# Designing a nanobody against a DUF3024 protein

The target is a bacterial DUF3024 domain-containing protein.

Target sequence: MPPDVRDQVKLVCKVVGNRVTLSECRPYYNDPSSWSEMPIAQFEYSASAKVWSLYAYDRNDKRKSYSKGPLEQLIQEVDKDATGIFWG

Starting nanobody, numbered sequentially: QVQLQESGGGLVQPGGSLRLSCAASGSLSGHLIVGWYRQVPGKERELVATILSLGRTSFADSARGRFTISRGNAKNTVYLQMNNLKPEDTAVYYCWSILLSEGILQTWGQGTQVTVSS

Co-folded model of the target and the binder:
Amino acid sequence: MPPDVRDQVKLVCKVVGNRVTLSECRPYYNDPSSWSEMPIAQFEYSASAKVWSLYAYDRNDKRKSYSKGPLEQLIQEVDKDATGIFWG
Amino acid sequence: QVQLQESGGGLVQPGGSLRLSCAASGSLSGHLIVGWYRQVPGKERELVATILSLGRTSFADSARGRFTISRGNAKNTVYLQMNNLKPEDTAVYYCWSILLSEGILQTWGQGTQVTVSS
């Protein structure tokens, strides 16, 4: 099976205040004109603390604290996904 | 603060190819995601393709298999290679990004017209 067939999802970001949520969107099996949205990761900036926080999501799409620190480190944590929590 | 400038649009015959460029006025290193949307008059903008900061990509169904997206970080530019173009691909194409720094900045470019003549 070609890997690109398995990766045919849309990746989107939604910005609300100081939070940006990265999500995967997939068409519904029974209604392909409708799209499900599954949150993958959220980045949140605290202006008062001048720190970024990274959140992950559990199997029930509940947000969980994952890490905080320099932005570049957090982006790499999502990409490397050492625990498998972001991309499975 | 950051500006995105699209280029590479134009008139092309069906089956042809175009390469769109989105040049950022600053470094791409803080851009979590860069993407291309397109808009036909009277319709909403629709997502075409995205690329994350470390290279993961995604495509709308209409683009999959025909378009590719890449980052030239040294040139602060994202490219959309469009092959096998169809009249249905006629639209204004907008570059879009989310920049993370001391806050979150969502930015749109001004758009570049792509016209595929039937």

All structures and effects described here are computed predictions, and no binding was measured.

## The CDR2 and CDR3 loops

Problem: The starting nanobody is the first template, meaning the best design so far. How does L52V+L100R, in CDR2 and CDR3, compare?

Solution: The candidate is predicted to be severely damaging, with no reliable docking. The template's L52 lies against target L11, L22 and W87, and its L100 against target V20, F43, W52 and L71. Shortening one leucine and charging the other could each spoil a hydrophobic fit.

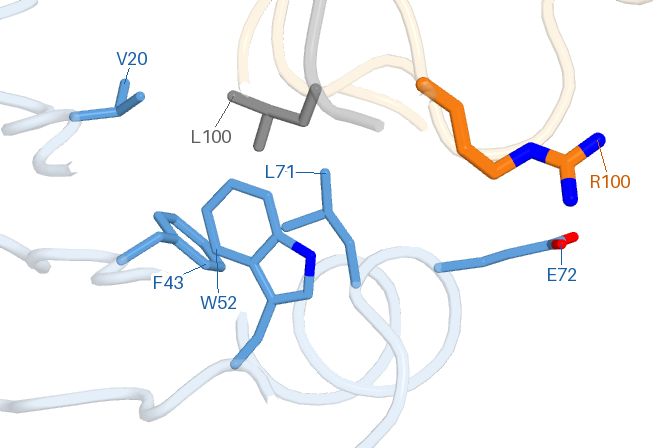
L100R near target V20, F43, W52 and L71, with the old side chain gray, the new one orange and target residues blue. In every panel, a dashed line is a polar contact in that particular model; only those that persist from model to model count as bonds in the text.

Problem: What does F59W+I98F do in the same loops?

Solution: It is predicted to destabilize the complex, leaving the binder's position uncertain. Binder F59 only grazes target V9 and K10, while I98 meets target C13 and V15. Either larger side chain may be hard to accommodate.

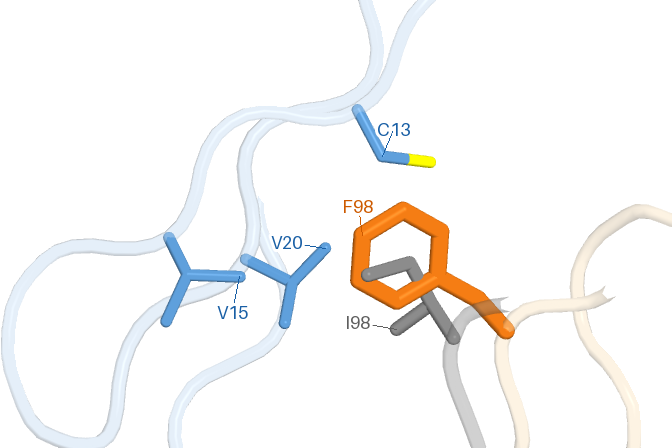
I98F beside target C13, V15 and V20.

Problem: How does L54R+E102D, in CDR2 and CDR3, fare?

Solution: These replacements are predicted to be beneficial, and both enter the template. Binder L54 touches target Q76 and D79; arginine keeps the D79 contact and plausibly suits its negative charge. Binder D102 has less contact with target Y45 than glutamate does, and framework R64 gains target D7. Neither replacement can take sole credit.

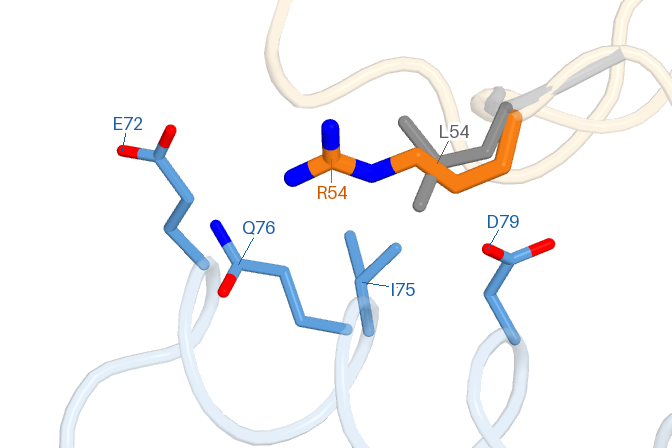
L54R with target E72, I75, Q76 and D79.

Problem: What follows from T57R in CDR2 plus S101L in CDR3?

Solution: A strongly deleterious effect is predicted. Binder T57 brushes target L11, whereas arginine finds no lasting partner. Binder residue 101 keeps its backbone hydrogen bond to target W52. Elsewhere, I98 loses target V15 and R64 gains target Q8. These shifts hardly explain so large a decline.

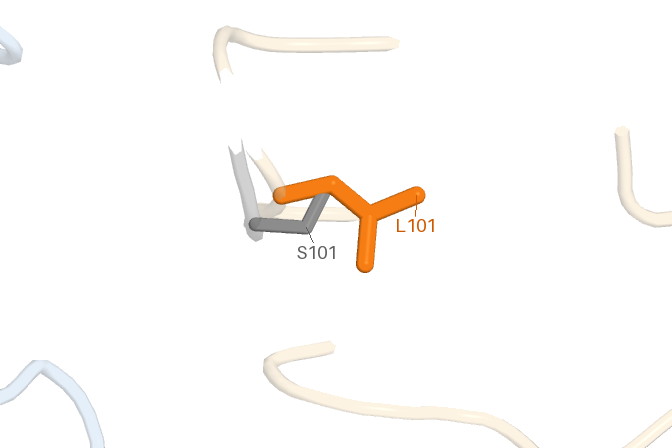
S101L, with no target residue near enough to be drawn.

Problem: How does L52M+S101Q compare with the template?

Solution: It is predicted to be damaging. Binder M52 still meets target L11, L22 and W87, and Q101 retains the backbone bond, but I98 again loses target V15. Flexible methionine may fit less snugly, or replacing S101 may disturb CDR3.

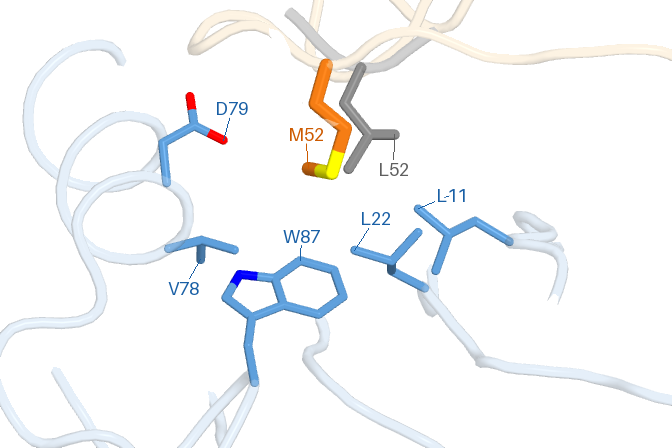
L52M among target L11, L22 and W87.

## CDR1 and the hydrophobic face

Problem: What happens when I33V trims a CDR1 side chain?

Solution: The replacement is predicted to destabilize the complex. Both isoleucine and valine touch target C13, and binder R64 gains target Q8. The contacts reveal no clear cause, though valine may fill the space less completely.

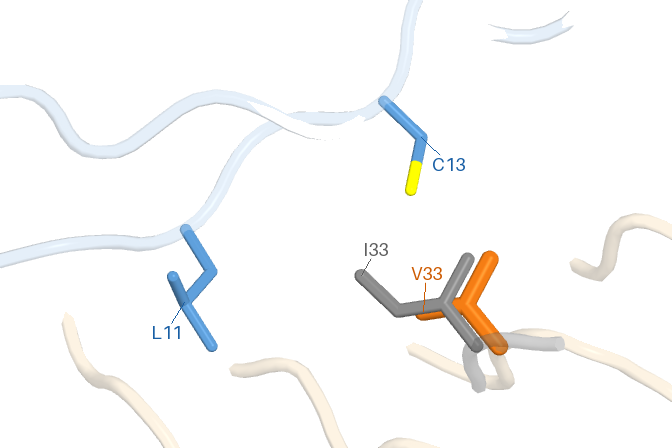
I33V next to target L11 and C13.

Problem: What is the effect of L32F+L100A, in CDR1 and CDR3?

Solution: The pair is predicted to be highly deleterious, and no dependable complex emerges. The template's L32 and L100 share target V20 and F43. Alanine probably leaves much of L100's hydrophobic site empty, but this candidate cannot separate that loss from the effect of F32.

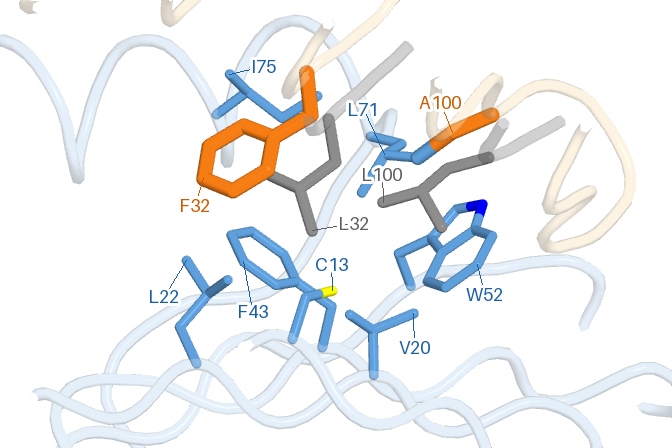
L32F+L100A amid target C13, V20, F43, W52, L71 and I75.

## The CDR2 strand and the CDR3 tip

Problem: What does removing a CDR2 side chain with S58G do?

Solution: It is predicted to stabilize the complex, so G58 joins the template. Serine touches target K10 and L11 and hydrogen-bonds to the L11 backbone; glycine only skims target D7, V9 and L11. In exchange, binder F59 forms backbone-to-backbone hydrogen bonds with target V9 and K10. Framework D61 also reaches target W35, while R64 loses D7. Glycine probably lets the two main chains approach and pair.

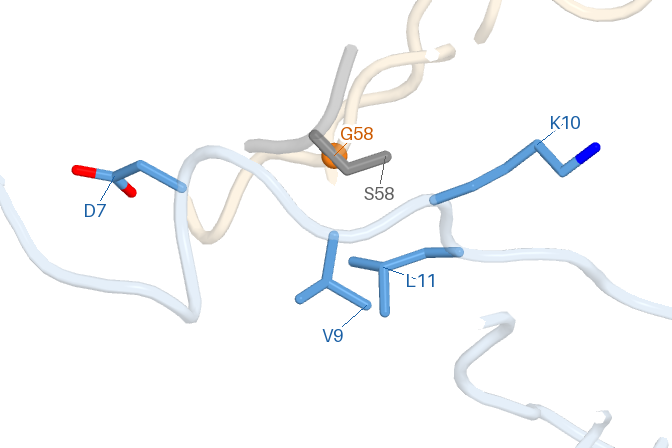
S58G alongside target D7, V9, K10 and L11.

Problem: How does G58N+D102A, in CDR2 and CDR3, fare?

Solution: The prediction is severely damaging, with the docking unresolved. Asparagine may obstruct the backbone pairing beside binder G58, while alanine removes the carboxylate of D102, a residue that here rests against target Y45. Either could contribute.

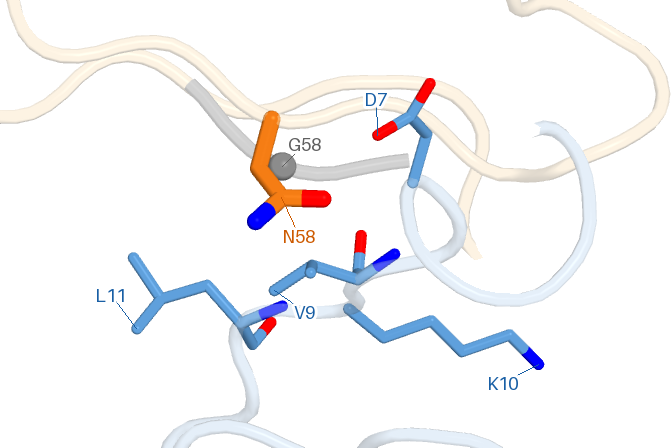
G58N near target D7, V9, K10 and L11.

Problem: What comes of L100R+G103V, both in CDR3?

Solution: This candidate is predicted to destabilize the complex greatly and cannot be placed reliably. Binder G103 lightly contacts target Y45 and W52, and valine could restrict the loop's shape. Arginine again puts a charge at L100's nonpolar site. All three candidates replacing L100 fare badly, although each carries another replacement.

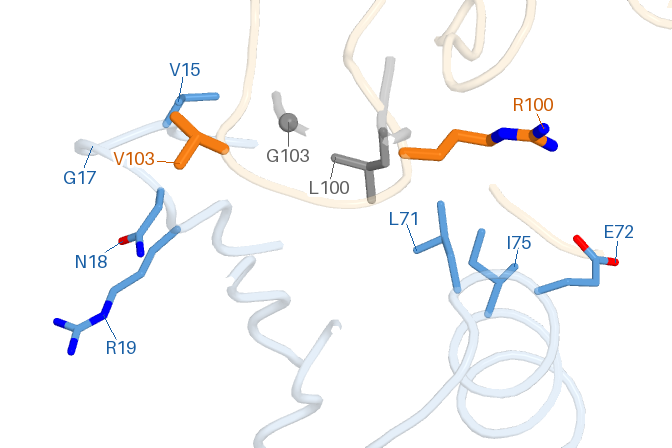
L100R+G103V laid onto the earlier design's pose, with target V15, G17, N18, R19, L71, E72 and I75.

Problem: What does G58E+I104M do in CDR2 and CDR3?

Solution: It is predicted to be strongly deleterious, without a trustworthy binding arrangement. Glutamate adds bulk and charge where binder G58 passes target D7, V9 and L11. Binder I104 nestles among target V15, N18, R19, V20 and W52, which may prefer its branched shape to methionine. The blame cannot be divided.

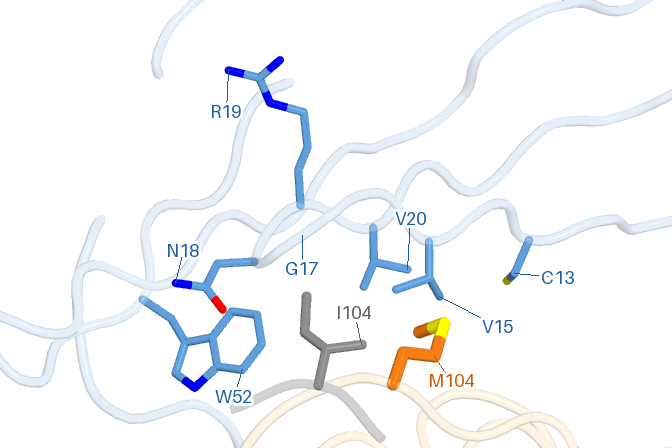
I104M surrounded by target V15, N18, R19, V20 and W52.

## Around the target's I75 helix

Problem: How does L32F+S53V, in CDR1 and CDR2, compare?

Solution: The pair is predicted to be advantageous and is carried forward. Binder L32 touches target V20 and F43; phenylalanine instead spans C13, F43 and I75. Binder V53 rests firmly on target I75, which serine only grazes. Together they seem to cover more hydrophobic surface. Since F32 is accommodated here, L100A is the likelier culprit in the earlier L32F+L100A.

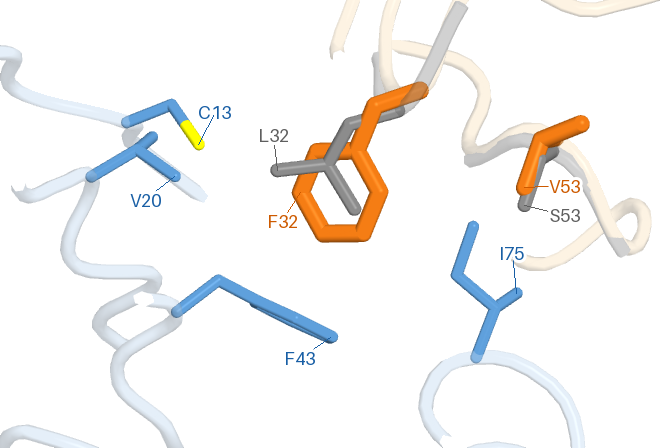
L32F+S53V with target C13, V20, F43 and I75.

Problem: What does V53E do in CDR2?

Solution: A deleterious effect is predicted. Glutamate gives up valine's contact with target I75 and sits near the similarly charged target E72. Lost packing and repulsion probably outweigh two gains: binder T57 hydrogen-bonds to the target D7 backbone, and I98 reaches target V20.

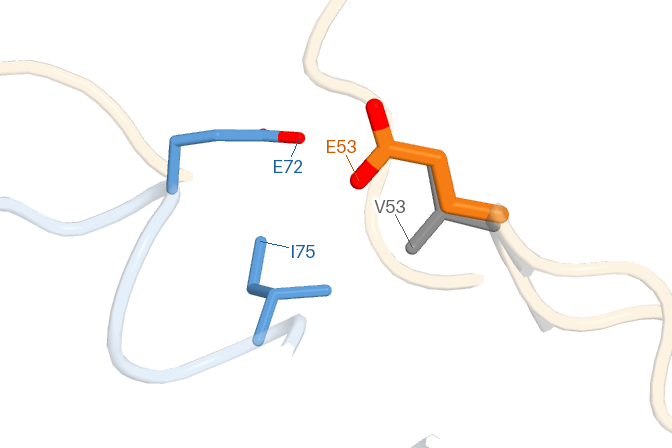
V53E beside target E72 and I75.

Problem: What is the result of F32L+G58N, in CDR1 and CDR2?

Solution: It is predicted to be very damaging, leaving the complex poorly defined. The candidate gives up the binder's ring against target C13, F43 and I75 and adds a side chain beside target V9 and L11. Because earlier templates dock with L32, suspicion falls mainly on N58.

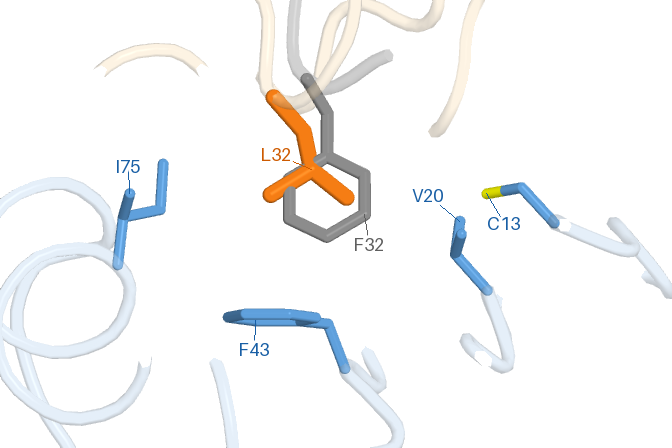
F32L near target C13, V20, F43 and I75.

Problem: How does V53L+S101G, in CDR2 and CDR3, fare?

Solution: These replacements are predicted to destabilize the complex. Binder L53 still touches target I75, G101 keeps the backbone bond to target W52, and D102 gains a hydrogen bond to target Y45. The contacts do not explain the decline. Serine may support the loop's shape, as every candidate replacing it does worse, though none isolates it.

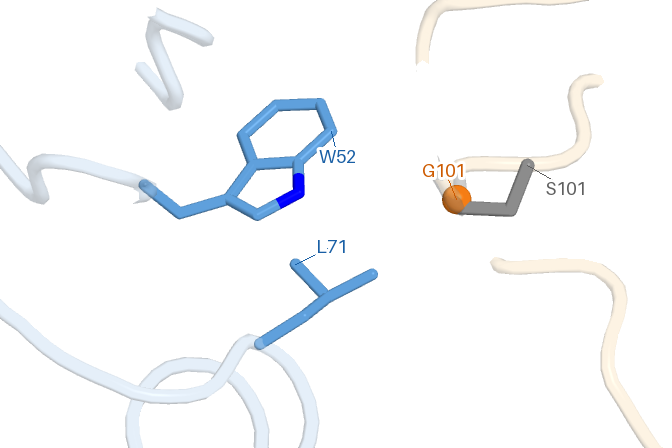
S101G with target W52 and L71.

Problem: What happens when R54M removes a CDR2 charge?

Solution: The effect is predicted to be roughly neutral, and the template keeps arginine. Binder R54 now touches target I75 and forms a salt bridge with D79; methionine lies against target V78 and D79. Binder F59 gains target Q8, while I98 loses target C13. Nonpolar contact may compensate for the lost salt bridge.

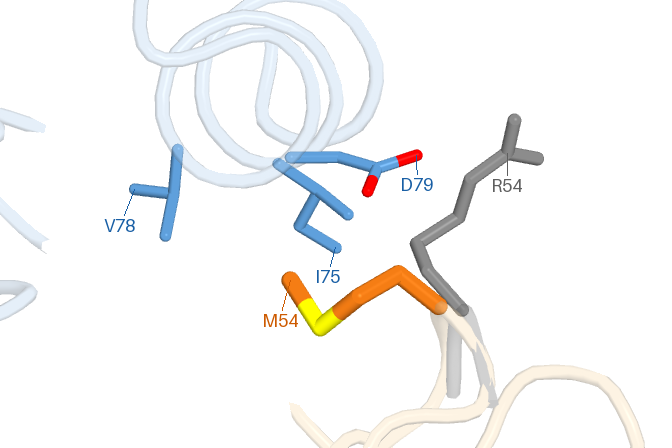
R54M against target I75, V78 and D79.

## The whole interface

The best design combines L32F+S53V+L54R+S58G+E102D. Its interface is modelled with confidence, and the complex is predicted to be far more stable than the starting one.

Final nanobody: QVQLQESGGGLVQPGGSLRLSCAASGSLSGHFIVGWYRQVPGKERELVATILVRGRTGFADSARGRFTISRGNAKNTVYLQMNNLKPEDTAVYYCWSILLSDGILQTWGQGTQVTVSS

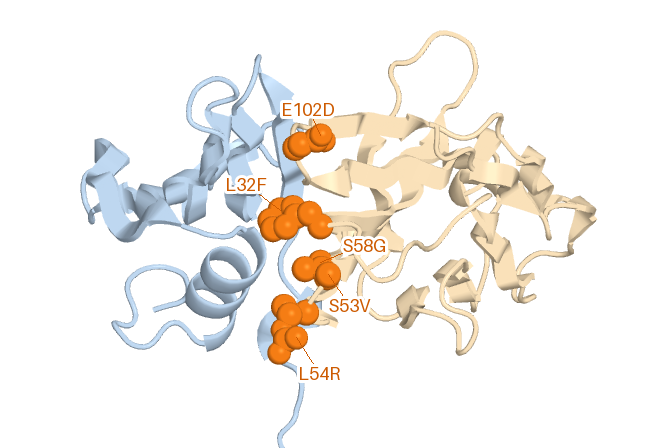
The final complex, with the target pale blue, the binder pale orange and side chains that differ from the start as orange spheres.

The predictions favor broad hydrophobic coverage. Binder L100 fills the site formed by target V20, F43, W52 and L71, with I104 alongside. Binder I33, W96 and I98 gather at target C13, and L52 covers target L11, L22 and W87. The pairing of aromatic F32 with compact, nonpolar V53 suits target I75. At binder position 54, long arginine and methionine do about equally well beside target D79.

Backbone contacts matter too. The predictions favor glycine at binder position 58, with F59 bonded to target V9 and K10, and serine at 101, whose backbone bonds to target W52.

They argue against negative charge at binder position 53 and against trimming I33. On the weaker evidence of paired replacements, they also disfavor larger side chains at 58 and shrinking or charging L100.